The surface that this antibody Fv covers on its target, a bacterial TfoX N-terminal domain-containing protein, has two main parts. One is the end of a helix near the N-terminus and the loop that follows it, where backbone groups are available for hydrogen bonding. The other is an acidic helix near the C-terminus.

Target sequence: MAYSENIAQRIRSSLEHLANVEEKKMFGSLAFMVNGKMCLTAGPKRMMCRIDPKLHEQEVRKIGCSTVVMRGRNYKGYIHVQEENLKQENDFEHWIELALDFNEQLTSKGK

Starting design: VH: QVQLVQSGAEVKKPGASVKVSCKAFGYTFTNHYIHWVRQAPGQGLEWVGWINPNNGKTNYAQKFQGRVTMTRDTSISTAYMELSRLRSDDTAVYYCARLSRSKRGFDIWGQGTMVTVSS VL: DIQMTQSPSSVSASVGDRVTIACRASESIGRYLNWYQQRPGKAPQLLIYAASKLQSGVPSRFSGSGSGTDFTLTINSLQPEDFATYYCQQNRDKRSTFGGGTKLEIK

Modelled complex:
Amino acid sequence: MAYSENIAQRIRSSLEHLANVEEKKMFGSLAFMVNGKMCLTAGPKRMMCRIDPKLHEQEVRKIGCSTVVMRGRNYKGYIHVQEENLKQENDFEHWIELALDFNEQLTSKGK
Amino acid sequence: QVQLVQSGAEVKKPGASVKVSCKAFGYTFTNHYIHWVRQAPGQGLEWVGWINPNNGKTNYAQKFQGRVTMTRDTSISTAYMELSRLRSDDTAVYYCARLSRSKRGFDIWGQGTMVTVSS
Amino acid sequence: DIQMTQSPSSVSASVGDRVTIACRASESIGRYLNWYQQRPGKAPQLLIYAASKLQSGVPSRFSGSGSGTDFTLTINSLQPEDFATYYCQQNRDKRSTFGGGTKLEIK
């Protein structure tokens, strides 16, 4: 198991108010699917947040943040946040709120 | 428009049961917890419990444990709250409310259902 | 369960006044504190969420502050439509709880 159980439990607790959450194990991480869409993942020493791409450039400038890069491609709206920079509850809550706001956009037109 | 519409007023005798319905419109019913909150005449808001309409799980305030049952029918986007062994101090307006995913607040409320328990 | 203590139970004030309402939690709830406004005969309406964030359509004269256990709702320049009952609510816990309410009356 490569992902942080501490990060996973913090995410899990922050999503308890949501009706439709599914956890999916991935290579090296635990993905939290909210209403069928990826919302957050717990990694080994970081959290990945899926946020509104329009907010990416302003949010990625925060300390401990970086753009997700896969196969050389930058993924706007996908941000890694280092665990060390989530120690303050306000910082953690900020990222949870951004992720849930975007997830709501993705799923509120769902039917 | 997003809204919750509740069943009409009820008059019951002590010892009876009442079942209040709450129909959801304009959003995906299974994506939000439904909470029930009551308010006795001239009194404050009292949380009764919640149901997760996706899986049917519930959690009730201790005061109501053993007397309240919350259910839902996902095919008609409707939640129900049944309160049994009614007594006069159960007289109240009963609200259903939707829990916002991003705000953790009750952002949509039903219009309320007056339940009167009198002999 | 987390107890929410709200004070005062009632306030008498005039249009244009500044009013503050306090809410205290029996244990830390972080910023998971909401405020509701309820006009007579109506369902409550969400006013403030996450301690300080205004719900859509809520005038800027409303503000919330606090974290942990101590929270405040402030209404600046009171308007006639603001005379209502105000409730705080914690929603950190699986079992939500409300404060006792504060009735804001016209002086």
């Amino acid at each position: 198991m490569a992902y942080s159980e501490n990060i996973a439990q913090r995410i899990r607790s922050s999503l308890e108010h949501l009706a439709n959450v599914e956890e999916k194990k991935m290579f090296g991480s635990l993905a939290f699917m909210v209403n069928g869409k990826m919302c957050l993942t717990a990694g080994p020493k970081r959290m990945m947040c899926r946020i509104d791409p329009k907010l990416h450039e302003q949010e990625v400038r925060k300390i401990g943040c970086s753009t997700v890069v896969m196969r050389g491609r930058n993924y706007k709206g996908y941000i890694h946040v280092q665990e060390e920079n989530l120690k303050q509850e306000n910082d953690f809550e900020h990222w949870i709120e951004l992720a849930l706001d975007f997830n709501e956009q993705l799923t509120s037109k769902g039917k | 428009q997003v809204q919750l519409v509740q069943s009409g007023a009820e008059v019951k005798k002590p010892g009876a049961s009442v079942k209040v319905s709450c129909k959801a419109f304009g959003y995906t019913f299974t994506n939000h917890y439904i909470h029930w909150v009551r308010q006795a005449p001239g009194q404050g808001l009292e949380w009764v419990g919640w149901i997760n309409p996706n899986n049917g799980k519930t959690n009730y305030a201790q005061k109501f444990q053993g007397r309240v049952t919350m259910t839902r029918d996902t095919s008609i986007s409707t939640a129900y709250m049944e309160l049994s062994r009614l007594r006069s101090d159960d007289t109240a307006v009963y609200y259903c409310a939707r829990l916002s995913r991003s705000k953790r607040g009750f952002d949509i409320w039903g219009q309320g259902t007056m339940v009167t328990v009198s002999s | 369960d987390i107890q929410m203590t709200q004070s005062p139970s009632s306030v008498s004030a005039s249009v244009g006044d500044r009013v503050t309402i306090a809410c205290r939690a029996s244990e830390s709830i972080g910023r998971y504190l909401n405020w509701y406004q309820q006009r007579p005969g109506k369902a409550p309406q969400l006013l403030i969420y996450a301690a300080s964030k205004l719900q859509s359509g809520v005038p800027s004269r409303f503000s919330g502050s606090g974290s942990g256990t101590d929270f405040t709702l402030t209404i600046n320049s009171l308007q006639p439509e603001d005379f209502a009952t105000y409730y705080c609510q914690q929603n950190r816990d699986k079992r939500s709880t409300f404060g006792g309410g504060t009735k804001l009356e016209i002086k």

Every structure and every gain or loss of binding described here is computed, and none is measured. Binder residues carry the prefix VH or VL, unprefixed residues belong to the target, and numbering runs sequentially along each chain. Each round alters the working design, the best so far, and is compared with it.

What happens with VH R101K, which swaps one basic residue for another in CDR-H3? The predicted effect is neutral, and the working design stays as it is. Like arginine, lysine lies against L18 and E104, hydrogen bonds to T107 and bonds to H17 through its backbone. Only the contact with N35 goes, and it seems to matter little.

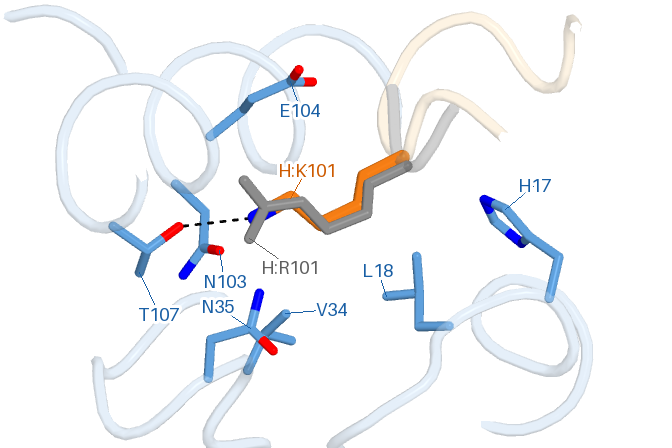
VH R101K is shown near H17, L18, E104 and T107, with the old side chain gray, the new one orange and target residues blue. These views use one predicted model apiece and draw its polar contacts as dashes; the text follows the consensus of the predictions, so the two can differ.

How does the design fare with VH T30D, VH L99F and VL Y32F together? The predicted effect is strongly negative. Beforehand, VH L99 in CDR-H3 rests on H17, while VH T30 only grazes A19 and N20, and VL Y32 grazes E93. The variant cannot be placed reliably on the target. Phenylalanine may crowd H17, but no single change can be blamed.

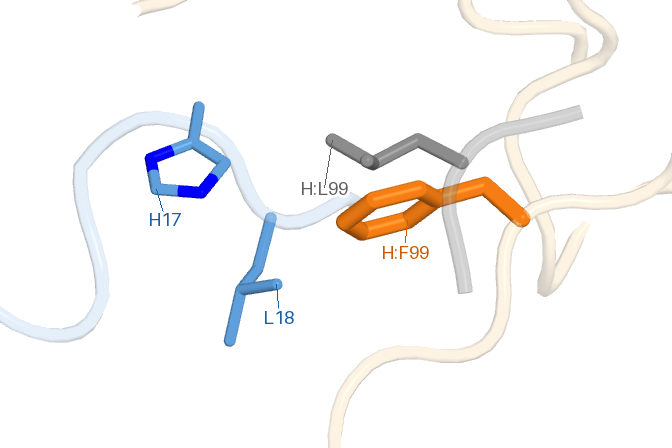
VH L99F is shown beside H17 and L18.

What about VH P53V in CDR-H2, with VH S102G and VH R104Q in CDR-H3? This set has a large negative predicted effect, and its binding position is uncertain. VH P53 hardly meets the target, but VH S102 hydrogen bonds to D101 and E104, and VH R104 to H17 and the S14 backbone. Replacing both plausibly loosens the hold on both parts of the site.

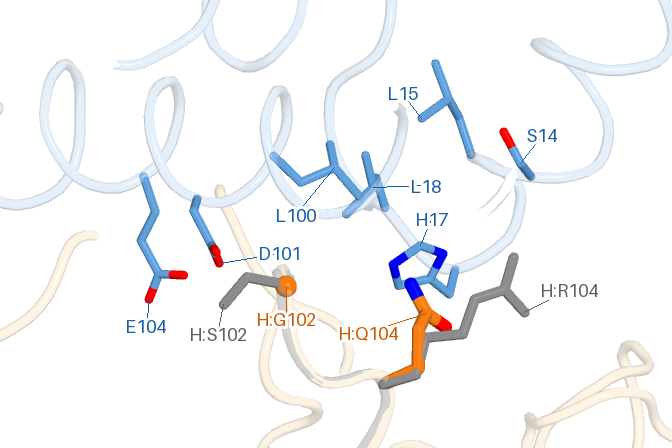
VH S102G and VH R104Q, laid onto the earlier design's pose, appear with S14, H17, D101 and E104.

Suppose each heavy-chain loop takes one change: VH N31F, VH N52L and VH S102R. What follows? Again the predicted effect is strongly negative, with no dependable model of the complex. The original side chains meet N35, A19 and the acidic helix, respectively. All three are small and polar, so added bulk or lost hydrogen bonds could be responsible.

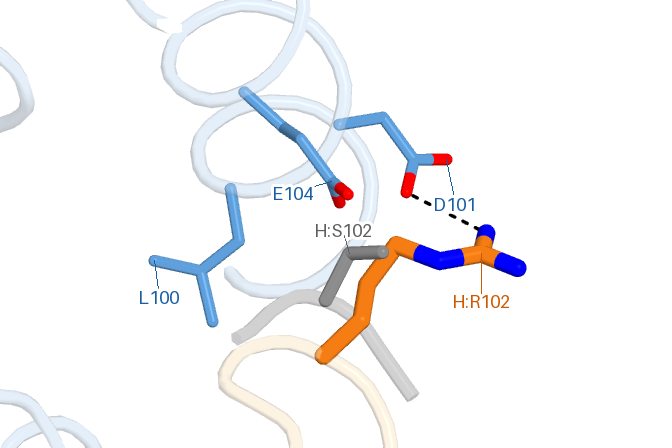
VH S102R is shown with L100, D101 and E104.

What does VH R104N do alone? Its predicted effect is negative. Asparagine still touches H17 but makes neither of arginine's hydrogen bonds, to H17 and the S14 backbone. CDR-H1 gains bonds to N20 and T107, while VH Y33 and VH N52 lose theirs to the backbone of E16 and A19. The shorter side chain may let the binder shift on the target loop.

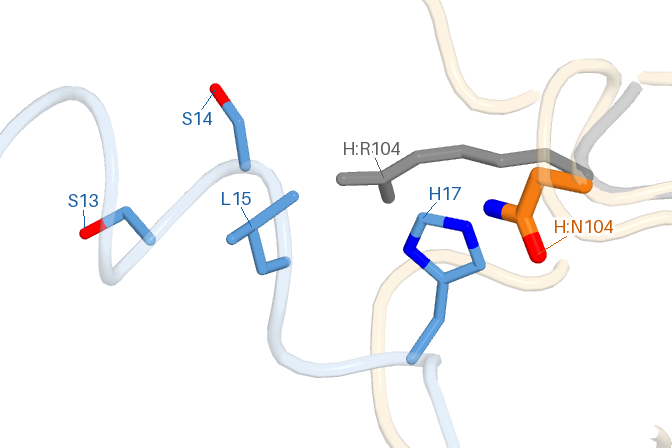
VH R104N appears beside S13, S14, L15 and H17.

How does VH N54L, in CDR-H2, turn out? The predicted effect is negative, so the starting sequence remains the working design. Asparagine lies against both A19 and N20, whereas leucine reaches only N20, and VH Y33 loses its bond to the E16 backbone. Leucine's branched end may fit this stretch of loop poorly.

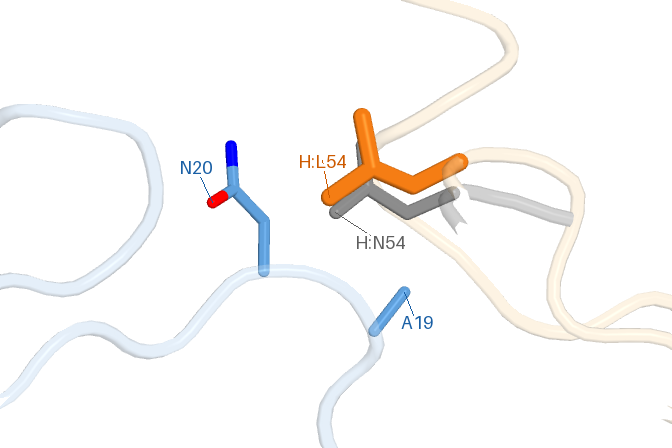
VH N54L is shown next to A19 and N20.

What if VH R101L removes a charge from CDR-H3? The predicted effect is positive, and the change enters the working design. Leucine keeps the backbone bond to H17 and the packing against L18 and E104. It gives up N35 and T107, and the bond from VH Y33 to E16 also goes. No new contact explains the gain, but a nonpolar side chain may be cheaper to bury beside L18 than arginine or lysine.

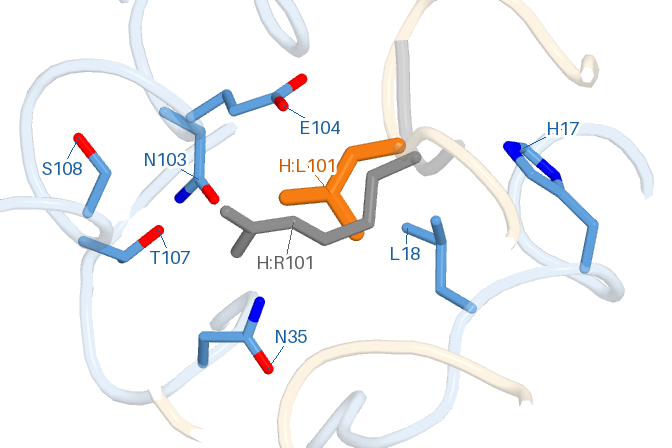
VH R101L is shown among H17, L18, N35, E104 and T107.

What comes of an aromatic ring in CDR-H2, with VH N54Y? This change has a positive predicted effect and is carried forward. Tyrosine covers both A19 and N20, as leucine did not. VH T28 and VH N31 gain bonds to the T107 backbone, and VH N31 gains a backbone bond to N35, although VH R104 loses its bond to H17. A flat ring on the loop may help seat the neighbouring CDR-H1.

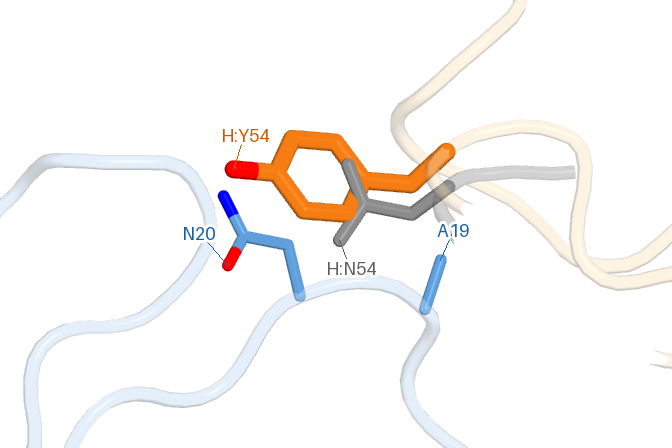
VH N54Y appears with A19 and N20.

How do three conservative changes, VH N52S, VH K103R and VL R31K, add up? Their predicted effect is negative. Serine loses the bond to the A19 backbone, and VH Y54 slips off A19 too. In CDR-L1, lysine keeps the bond to N90 but not the salt bridge to E93. These losses apparently outweigh a faint contact between VH R103 and E97 and the restored bond from VH R104 to H17.

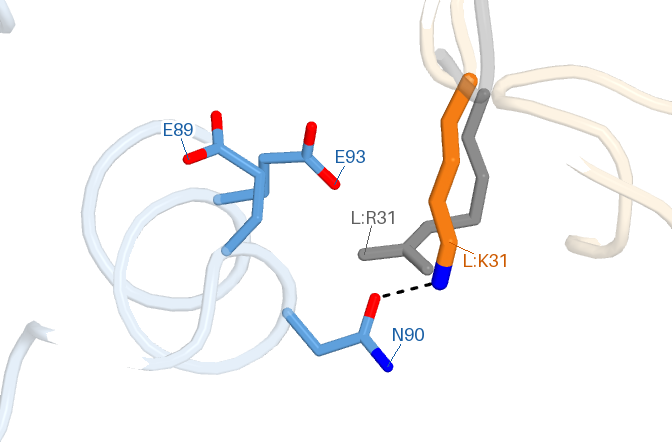
VL R31K is shown near E89, N90 and E93.

What results from VH Y27T, VH S102R and VL K53T? The predicted effect is negative by a wide margin. VH position 27 has no lasting contact either way. VH R102 forms a salt bridge with D101 but loses serine's packing on L100. In CDR-L2, threonine gives up the salt bridge to E97, while the bonds from VL Y49 to E97 and VH N31 to N35 also disappear. One new charge pair does not seem to repay these losses.

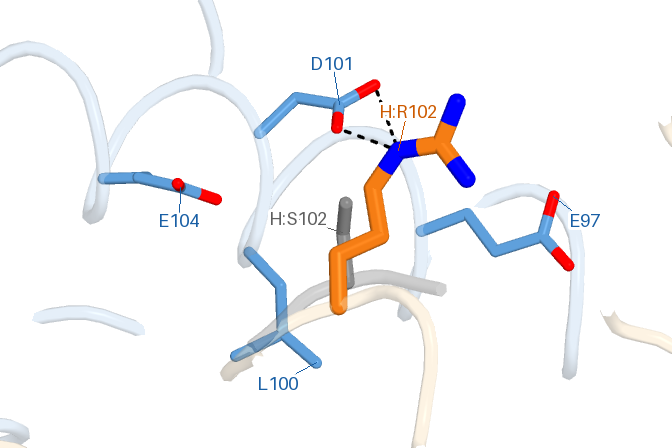
VH S102R appears with E97, L100, D101 and E104.

What about VH N31M and VH Y54Q combined with VL R31L and VL Y49N? Together they have a negative predicted effect. Methionine touches T107 without asparagine's hydrogen bonds to it. Glutamine bonds to N20 but leaves A19, as does VH N52. The light chain loses its salt bridge to E93 and hydrogen bonds to N90 and E97, though VH K103 now pairs with E97. The cost may be spread over several positions.

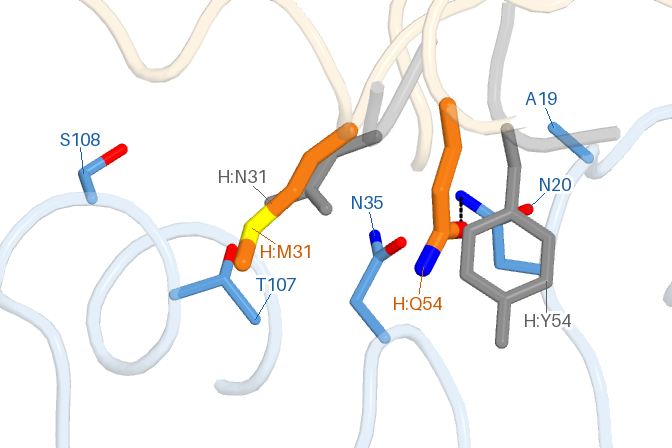
VH N31M and VH Y54Q are shown with A19, N20, N35 and T107.

How does the design respond to VH T28I and VH Y33I in CDR-H1, plus VL N91M and VL R92Y in CDR-L3? The predicted effect is positive, and all four join the working design. VH I28 trades a bond to the T107 backbone for packing against G110. VH I33 keeps L18 and A19 but no longer touches H17. Neither new light-chain residue holds a steady contact. The contacts do not clearly explain the gain, and no change is tested alone.

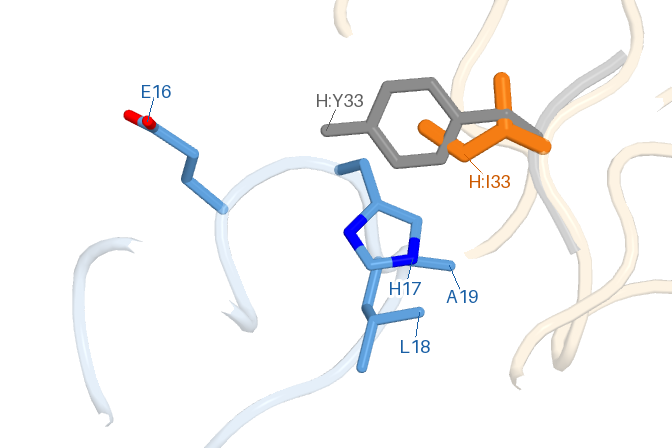
VH Y33I is shown beside E16, H17, L18 and A19.

What does a framework change, VL Y49R, do? The predicted effect is neutral, so tyrosine stays. A salt bridge to E97 replaces tyrosine's hydrogen bond and packing there, while VH K103 pairs with D101 and VH R104 bonds to H17. Charged groups must shed water to pair, which may cancel the benefit.

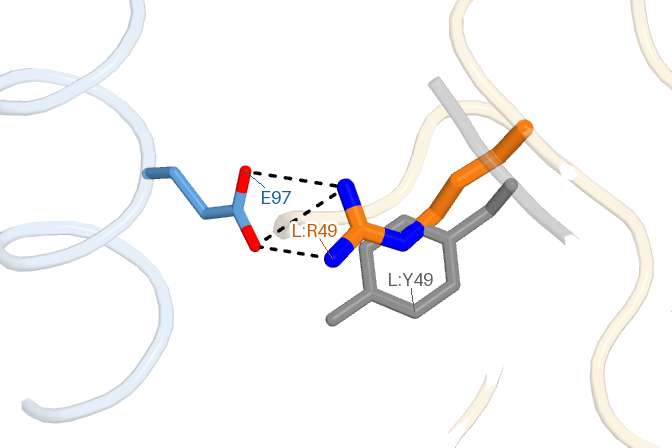
VL Y49R appears next to E97.

What happens when VH Y54F removes the ring's hydroxyl? Predicted binding is essentially unchanged, and the working design keeps tyrosine. Phenylalanine covers A19 and N20 just as tyrosine does, which suggests that the ring is the useful part.

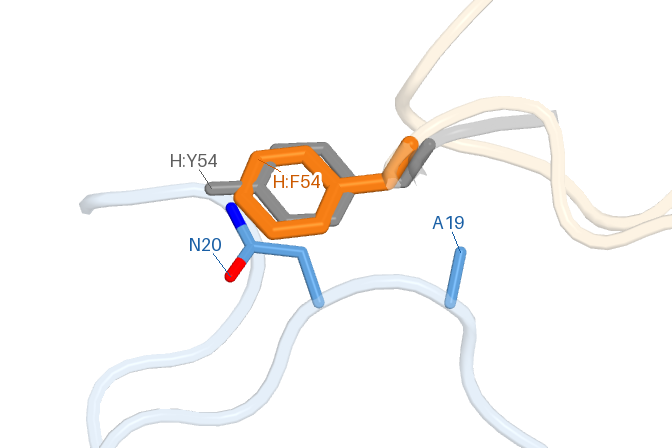
VH Y54F is shown with A19 and N20.

What follows from VH N52W, VH R104S and VL K53V? The predicted effect is strongly negative, and no trustworthy pose emerges. The replaced residues supply the bond to the A19 backbone, packing on H17 and a salt bridge to E97, respectively. Tryptophan may also be too large for its place, but this round cannot separate the causes.

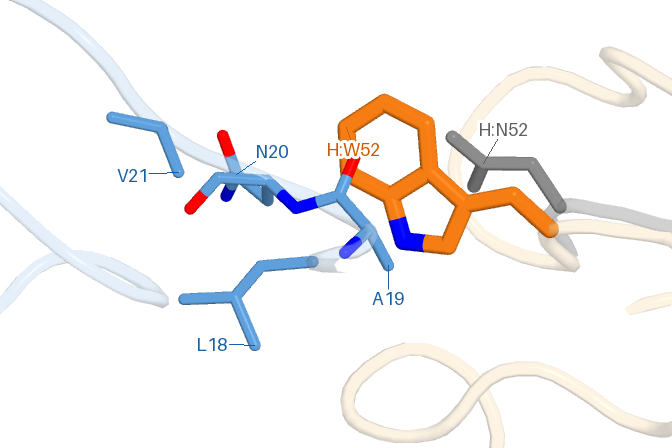
VH N52W, laid onto the earlier design's pose, is shown with L18, A19, N20 and V21.

How does VH N52V fare by itself? It has a large negative predicted effect. Valine is close to asparagine in size and still touches A19, but its side chain cannot hydrogen bond to that residue's backbone. With no other contact altered, the missing bond is the likely cause.

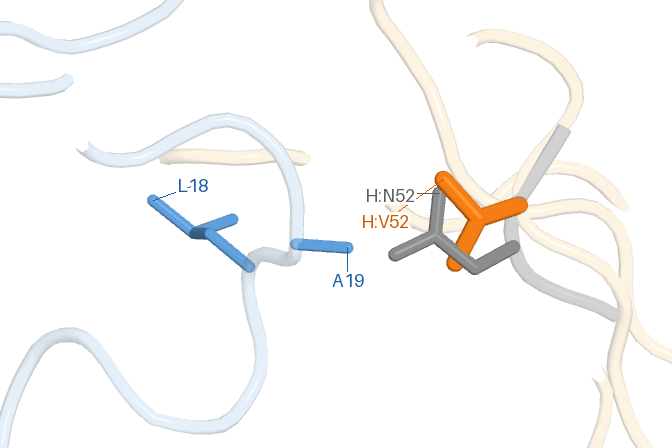
VH N52V appears beside L18 and A19.

What comes of VH H32Y in CDR-H1, with VH L99I and VH L101I in CDR-H3? The predicted effect is positive, and the working design takes all three. Histidine only rests on E104, whereas tyrosine also hydrogen bonds to it and reaches S108. VH I99 stays on H17. VH I101 keeps leucine's contacts and adds packing on L100 and a backbone bond to E104. VH S100 and VH S102 gain bonds to E104 too, while VH R98 loses its salt bridge there. A cluster of hydrogen bonds may suit this carboxylate better, though the credit belongs to the set.

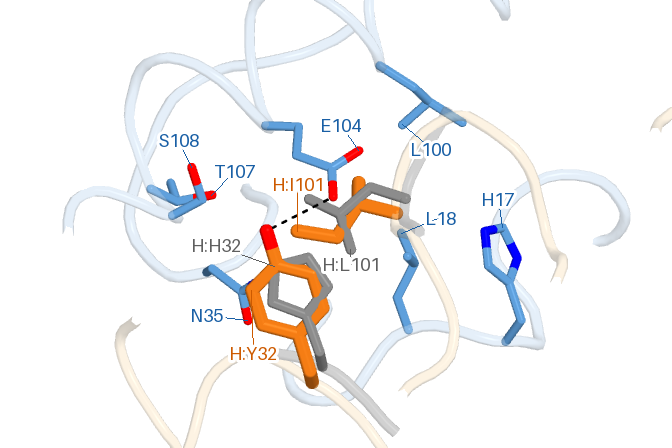
VH L101I and VH H32Y are shown among H17, L18, L100, E104 and S108.

What does VH N52V do in this new setting? Its predicted effect is negative, though less severe than before, and asparagine stays. Valine again touches A19 without bonding to its backbone. VH Y54 also loses A19, VH Y32 loses S108, and VH I101 loses its backbone bond to E104, suggesting that asparagine helps position all three heavy-chain loops.

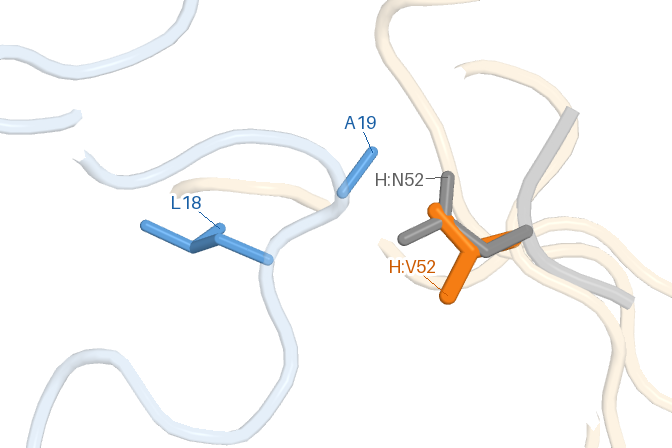
VH N52V is shown with L18 and A19.

The best design overall carries VH T28I, VH H32Y, VH Y33I, VH N54Y, VH L99I, VH R101I (by way of leucine), VL N91M and VL R92Y. Its predicted binding is far better than that of the start, and its interface is modelled with confidence.

Final design: VH: QVQLVQSGAEVKKPGASVKVSCKAFGYIFTNYIIHWVRQAPGQGLEWVGWINPYNGKTNYAQKFQGRVTMTRDTSISTAYMELSRLRSDDTAVYYCARISISKRGFDIWGQGTMVTVSS VL: DIQMTQSPSSVSASVGDRVTIACRASESIGRYLNWYQQRPGKAPQLLIYAASKLQSGVPSRFSGSGSGTDFTLTINSLQPEDFATYYCQQMYDKRSTFGGGTKLEIK

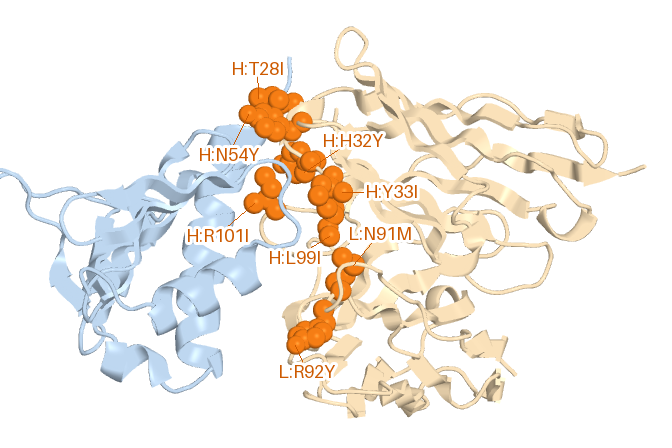
The whole final complex is shown with the target pale blue, the binder pale orange and the side chains that differ from the start as orange spheres.

Along the target loop from H17 to N20, the predictions favor nonpolar packing around a well-placed hydrogen bond. Asparagine at VH 52 supplies that bond to the A19 backbone, and an aromatic ring at VH 54 covers A19 and N20. An aliphatic residue suits VH 101, between L18 and the acidic helix. Isoleucines at VH 33 and VH 99 line the loop too, though they are tested only in groups. Arginine is favored at VH 104, where it ends up reaching S13, E16 and H17.

Along the acidic helix, the favored design surrounds E104 with hydrogen bonds from VH Y32, VH S100, VH S102 and the CDR-H3 backbone. VH N31 holds N35 and the T107 backbone, VL R31 and VL K53 pair with E93 and E97, and VL Y49 also bonds to E97.

The predictions argue most directly against valine at VH 52, leucine at VH 54 and shortening VH 104 to asparagine. Combined changes also caution against replacing VH S102, enlarging VH 99 or removing the light-chain salt bridges. Although this surface is acidic, adding positive charge brings no predicted gain in the rounds that try it.